The starting design is a nanobody directed at 7,8-dihydroneopterin aldolase from a Flavobacteriales bacterium, and it sits against a largely helical surface.

Target: MGKINLRNLRFYSFHGCFDEETKIGSKYLVDVCVEGDFKVAEKKDKLDQTVDYVELSDIVALEMNIPSKLIEHVANRVLNAVLNRWKKIKVATITIKKLNPPMNEYVESVDYTISLNQSTFK

Starting design: QVQLVESGGGSVQAGGSLRLSCAASGRINSSYHMAWFRQAPGKERENVAVILARTGYTYYAESVKGRFTISRDNAKNTVYLQMNSLKPEDTAVYYCAAFPSASSSGSYANFKFYWGQGTQVTVSS

Predicted structure:
């Protein structure tokens, strides 16, 4: 089983429940990992046998640009889109990190991580 | 300096068809993802269809899958939404949207969708 990782994709997006978050926006870092059987791509050097990571990043960017109240909802949208796009992915994992969240504490970031299996996602 | 102009909206009976067009001007080219959104009265704007810039891959909201088709004509800088088997639930203002591909973006992608003005689609029962 091979893994393709996109690390620290950088977005400025408008997710959240507060007017400051939805009007001013925040910085986000996104990691995506897709796991599947890429043996044919490894041996045959064929792009259609793997996950094109440029297209993967485009899907993440599109979903990150649709504002939502919860980063959990965004994470779910991204994984559903990725799993629908490539049926050979067996597991997809995303972490969405919101930098400098509007809190009273000295927290640098809040993140959400979820994995979905191709066999159980809908 | 990007402008999107929708056309093709109107009234149609349930089961009918309409084709929306979105003419793009300015610096929109094959590097931009294109999408259609819609907003019914009292509801939030929702994504209906997307066509990705580089690969031309399309995907759709579940509620329209199999009935709507997004396409683009790069020579005319135009995106289309073919809407078949229309239902009263499809009644909404339809918006064309564009945003740059991640492969053409900077370090922190600070992009908003470029939006058209919208075109009304009304489906009567």
């Amino acid at each position: 089983m091979g893994k393709i990782n996109l690390r620290n994709l950088r977005f400025y997006s408008f997710h959240g429940c507060f007017d400051e978050e939805t009007k001013i926006g925040s910085k986000y870092l996104v990691d995506v990992c897709v796991e599947g059987d890429f043996k044919v791509a490894e041996k045959k050097d064929k792009l259609d046998q793997t996950v094109d990571y440029v297209e993967l990043s485009d899907i993440v960017a599109l979903e990150m640009n649709i504002p939502s109240k919860l980063i959990e909802h965004v994470a779910n949208r991204v994984l559903n889109a990725v799993l629908n796009r490539w049926k050979k992915i067996k597991v997809a994992t995303i972490t969405i990190k919101k930098l400098n969240p509007p809190m009273n504490e000295y927290v640098e970031s809040v993140d959400y991580t979820i994995s979905l299996n191709q066999s159980t996602f809908k | 300096q990007v402008q999107l102009v929708e056309s093709g909206g109107g009234s149609v009976q349930a089961g009918g068809s309409l084709r929306l067009s979105c003419a793009a001007s300015g610096r929109i080219n094959s590097s931009y993802h294109m999408a259609w959104f819609r907003q019914a009265p009292g509801k939030e704007r929702e994504n209906v269809a997307v066509i990705l810039a580089r690969t031309g891959y399309t995907y759709y909201a579940e509620s329209v899958k199999g009935r709507f088709t997004i396409s683009r004509d790069n020579a005319k800088n135009t995106v289309y939404l073919q809407m078949n088997s229309l239902k009263p639930e499809d009644t909404a203002v339809y918006y064309c949207a564009a945003f740059p591909s991640a492969s053409s973006s900077g370090s922190y992608a600070n992009f908003k969708f470029y939006w058209g003005q919208g075109t009304q689609v009304t489906v009567s029962s």

Numbering is sequential along each chain, and residues are the binder's unless marked as the target's. His33, Ser101 and Ala102 gather around target Asp58, CDR2 reaches target Asp52, Glu55 and Arg85, and CDR3 pairs with the strand holding target Arg10. All structures and outcomes here are computed predictions, untested by experiment.

## Variant 1

Do p.His33Asn and p.Ser103Ala raise binding?

Prediction: They do. Asn33 keeps histidine's contact with target Asp58 and adds a hydrogen bond, while Ala103 brushes target Val54. An amide donor plausibly suits that carboxylate, though either substitution could be responsible. Both enter the working design.

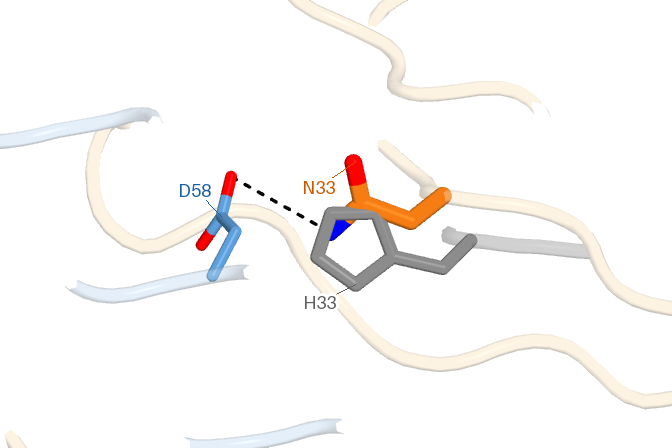
Position 33 before (gray) and after (orange) p.His33Asn, with target Asp58 (blue). In every panel, a dashed line is a polar contact in that particular model; only those that persist from model to model count as bonds in the text.

## Variant 2

How does p.Phe111Trp affect binding?

Prediction: Neutral. The larger ring stays against target Ala61 and exchanges target Asn65 for target Phe11, apparently an even trade. The working design keeps Phe111.

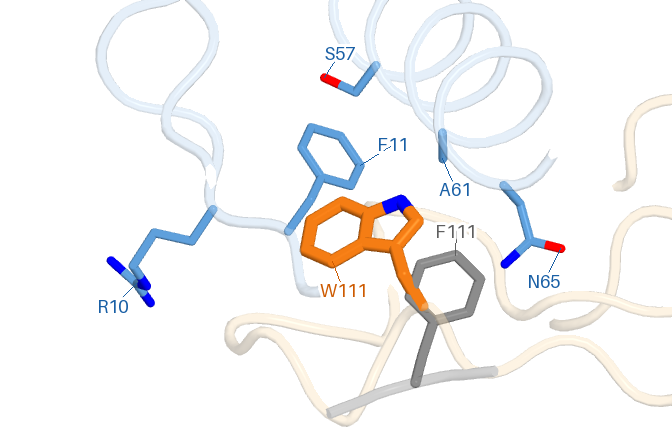
Substitution p.Phe111Trp beside target Phe11, Ala61 and Asn65.

## Variant 3

Is pairing p.Ser101Ala with p.Phe113Trp beneficial, detrimental or neutral?

Prediction: Detrimental. Alanine lacks the hydroxyl that bonds to target Asp58. Trp113 keeps its neighbours and adds a hydrogen bond to target Asn65, which may be too little compensation. Neither is kept.

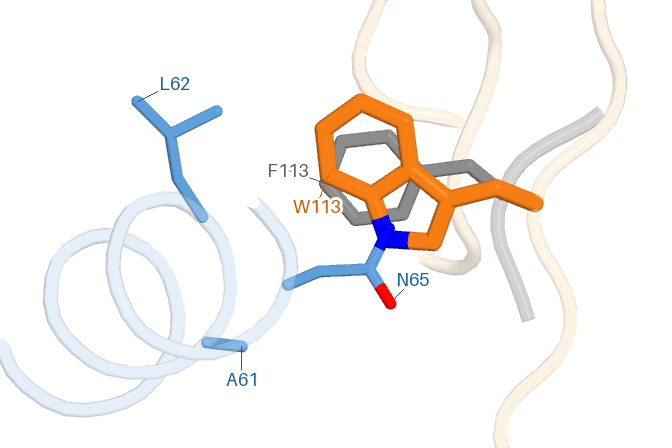
Substitution p.Phe113Trp beside target Leu62 and Asn65.

## Variant 4

Does p.Ser101Lys improve on the working design?

Prediction: No, it's a step backward. Lysine rests against target Asp58 without serine's hydrogen bond. This suggests that a short, well-placed donor matters more here than opposite charge. Ser101 stays.

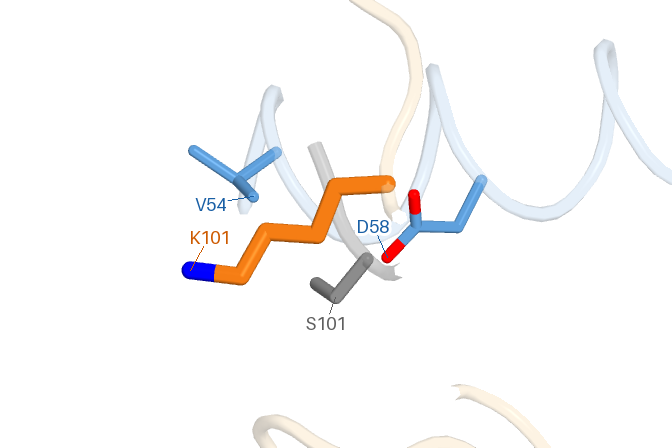
Substitution p.Ser101Lys beside target Val54 and Asp58.

## Variant 5

Do p.Ser101Arg and p.Phe113Leu raise binding?

Prediction: They don't; they lower it. Arg101 only grazes target Val54 and Asp58, losing the hydrogen bond. The smaller Leu113 reaches target Asn65 but no longer target Leu62. Either loss could matter, and both substitutions are dropped.

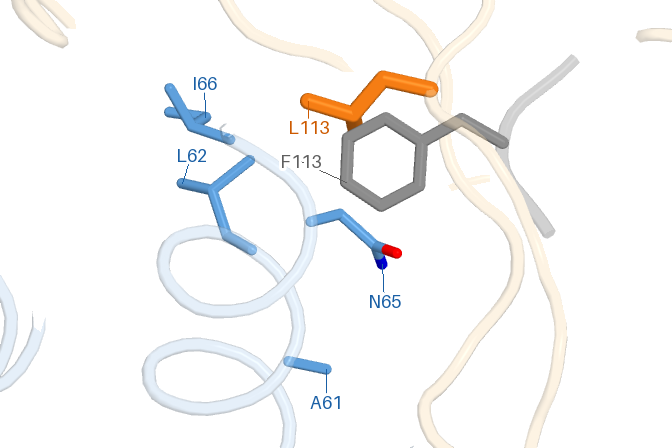
Substitution p.Phe113Leu with target Leu62 and Asn65.

## Variant 6

What is the effect of p.Leu52Met with p.Thr55Val?

Prediction: Negative. In CDR2, Met52 trades target Ile59 for target Asp58. Valine resembles threonine in shape but cannot hydrogen-bond to target Glu55, a possible cause. The working design is unchanged.

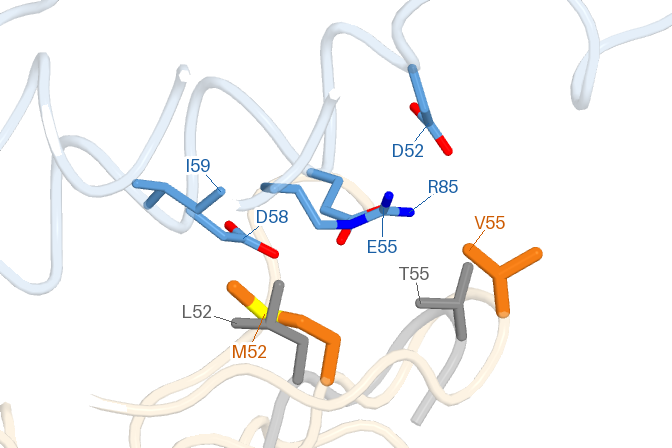
Substitutions p.Leu52Met and p.Thr55Val with target Glu55, Asp58 and Ile59.

## Variant 7

Which label fits p.Tyr59Thr with p.Ser101His: beneficial, detrimental or neutral?

Prediction: Detrimental. Tyr59 lies against target Leu62 and Ala81 and hydrogen-bonds to target Glu63; the shorter threonine holds none of them. His101 also gives up the bond to target Asp58, so the cost may be shared. Neither is adopted.

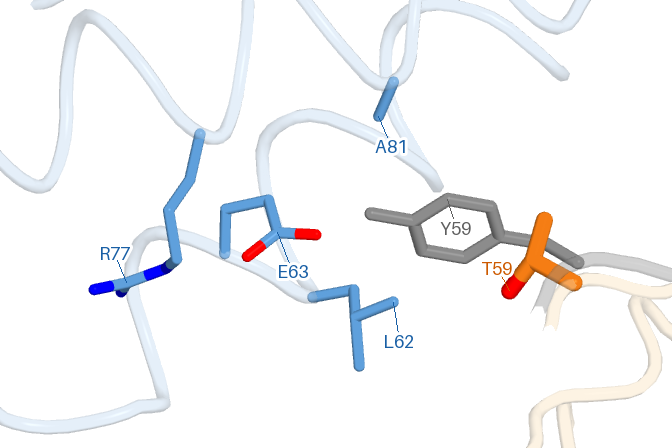
Substitution p.Tyr59Thr with target Leu62, Glu63 and Ala81.

## Variant 8

Is p.Phe111Leu an improvement?

Prediction: Yes, an improvement. Where phenylalanine presses on target Ala61 and Asn65, leucine merely skims the former, and Tyr108 gains contact with target Ser57. These contacts don't clearly explain the result. Leu111 joins the working design.

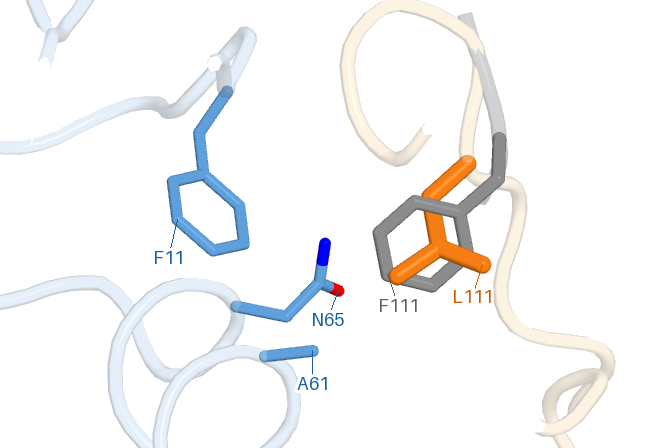
Substitution p.Phe111Leu with target Phe11, Ala61 and Asn65.

## Variant 9

Does p.Arg54Glu raise binding?

Prediction: It doesn't; it lowers it. Contact with target Val54 survives, but the salt bridge to target Asp52 gives way to two neighbouring negative charges, which probably repel. Arg54 stays.

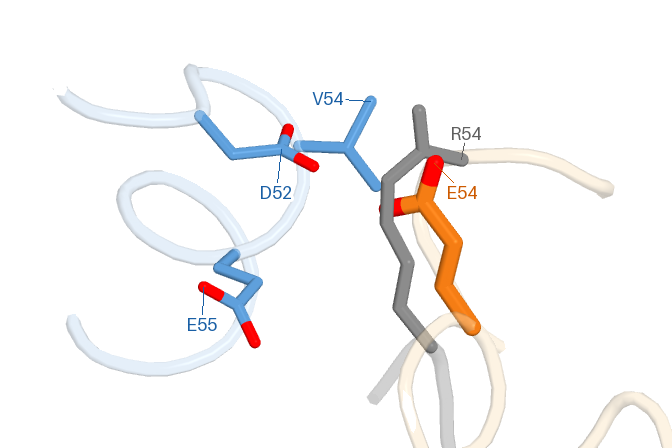
Substitution p.Arg54Glu beside target Asp52, Val54 and Glu55.

## Variant 10

What is the effect of p.Thr55Ser with p.Ala109Leu?

Prediction: Positive. Ser55 preserves the hydrogen bond to target Glu55 and adds one to target Arg85. Leu109 keeps the backbone pairing with target Arg10 while extending nonpolar contact to target Phe11. Tyr57 also gains a bond to the backbone of target Asn84. Either substitution may help, and both carry forward.

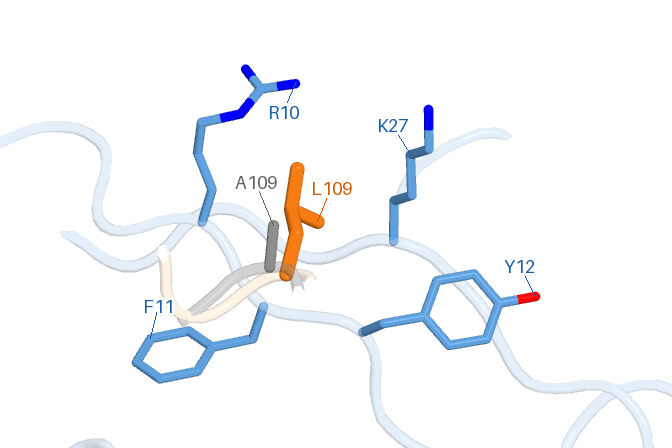
Substitution p.Ala109Leu beside target Arg10, Phe11 and Tyr12.

## Variant 11

Are p.Phe99Leu and p.Pro100Leu together beneficial, detrimental or neutral?

Prediction: Beneficial. Leu99 stays on target Leu62 and shifts from target Asp58 to target Ala61, perhaps a better nonpolar match. Leu100 loses proline's faint contact with target Asp58, and Asn33 loses its hydrogen bond there, so contacts explain the gain only partly. Both enter the working design.

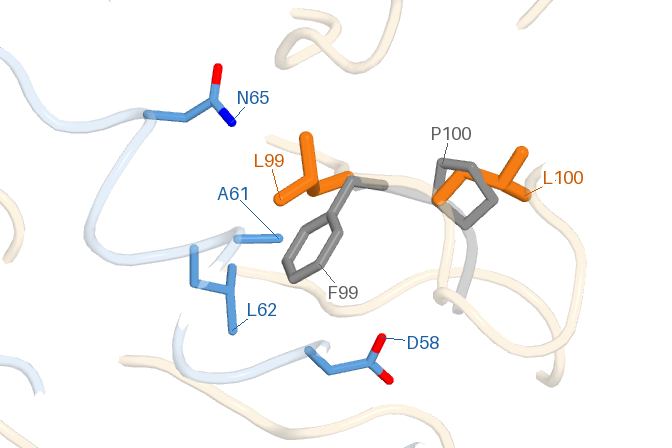
Substitutions p.Phe99Leu and p.Pro100Leu with target Asp58, Ala61 and Leu62.

## Variant 12

Does p.Tyr57Ile improve on the working design?

Prediction: No, it's a large step backward. Isoleucine still meets target Arg85 but cannot bond to the backbone of target Asn84, and Tyr59 loses target Glu63 and Ala81. Tyr57 seems to steady this edge of the interface, and it stays.

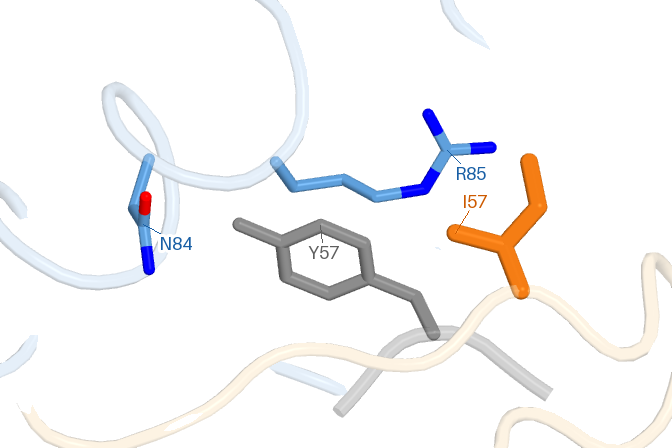
Substitution p.Tyr57Ile with target Asn84 and Arg85.

## Variant 13

Do p.Ser101Gln and p.Tyr108Phe raise binding?

Prediction: They don't; they lower it sharply. Gln101 loses hold of target Asp58. Phe108, lacking tyrosine's hydroxyl, leaves target Leu9, Ser57 and Ala61 for a patch including target Lys27 and Leu29. The two effects can't be separated, and neither substitution is kept.

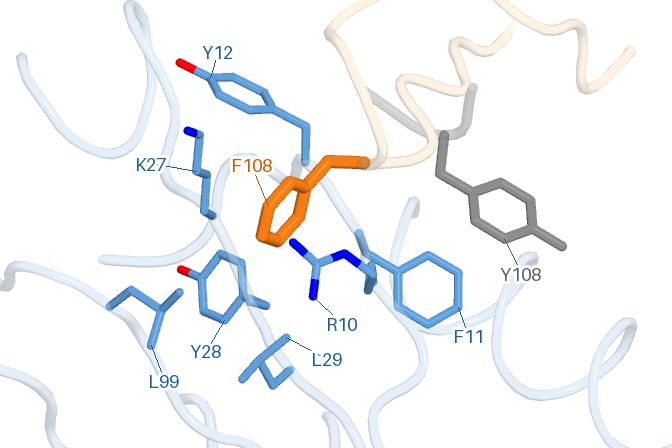
Substitution p.Tyr108Phe with target Phe11, Lys27 and Leu29, the old binder overlaid on the new pose.

## Variant 14

How do p.Tyr57Leu and p.Ser101Lys affect binding?

Prediction: Very negatively. Leu57 touches target Glu55 and Arg85 but forfeits the bond to target Asn84. Lys101 replaces serine's hydrogen bond with a salt bridge to target Asp58, which apparently cannot make up for two lost hydroxyls. Both are discarded.

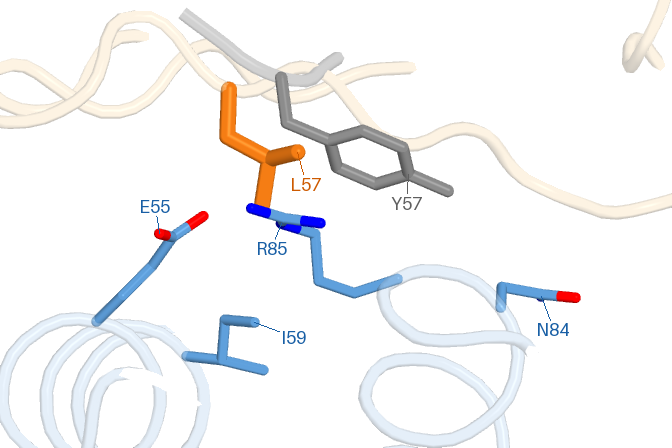
Substitution p.Tyr57Leu with target Glu55, Asn84 and Arg85.

## Variant 15

Is combining p.Ser55Val and p.Leu111Phe beneficial, detrimental or neutral?

Prediction: Strongly detrimental. Val55 loses the hydrogen bonds to target Glu55, and Tyr57 its bond to target Asn84. Phe111 makes closer contact with target Ala61 and Asn65, yet variant 8 favors leucine, so both substitutions may contribute. The working design stands.

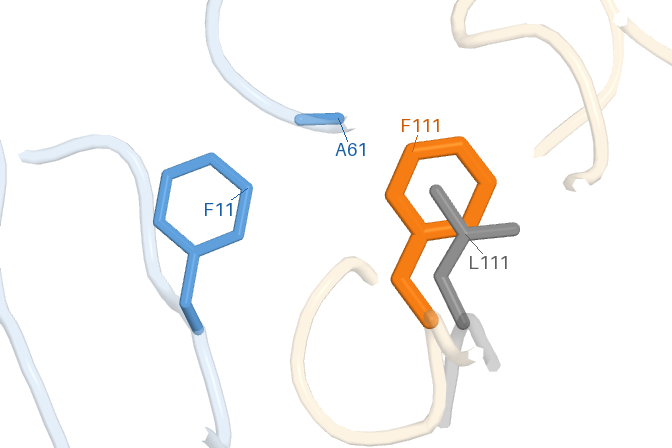
Substitution p.Leu111Phe with target Phe11 and Ala61.

## The resulting design

Variant 11 is the best overall, predicted to bind far better than the start, with a confidently modelled interface. It carries p.His33Asn, p.Thr55Ser, p.Phe99Leu, p.Pro100Leu, p.Ser103Ala, p.Ala109Leu and p.Phe111Leu.

Final design: QVQLVESGGGSVQAGGSLRLSCAASGRINSSYNMAWFRQAPGKERENVAVILARSGYTYYAESVKGRFTISRDNAKNTVYLQMNSLKPEDTAVYYCAALLSAASSGSYLNLKFYWGQGTQVTVSS

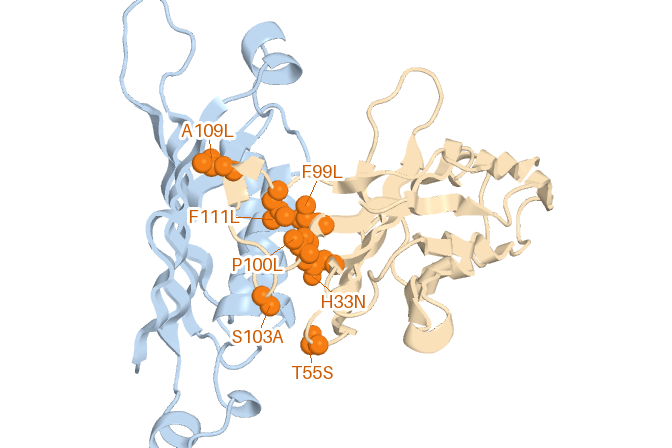
The final complex, target pale blue and binder pale orange, with changed side chains as orange spheres.

## What this target wants

Along the target's acidic stretch, the predictions favor Arg54 opposite target Asp52 and small hydroxyl side chains at 55 and 101 for target Glu55 and Asp58, with Asn33 alongside. They favor tyrosines at 57 and 59, which both pack and hydrogen-bond.

Around target Phe11, Ala61 and Leu62, the preferred design has leucines at 99, 109 and 111 and retains Tyr108 and Phe113, though only position 111 among these is varied alone.

The predictions argue against an acid at 54, valine at 55, aliphatic replacements for Tyr57 and replacing Ser101. The clearest evidence comes from the single substitutions Glu54, Ile57 and Lys101.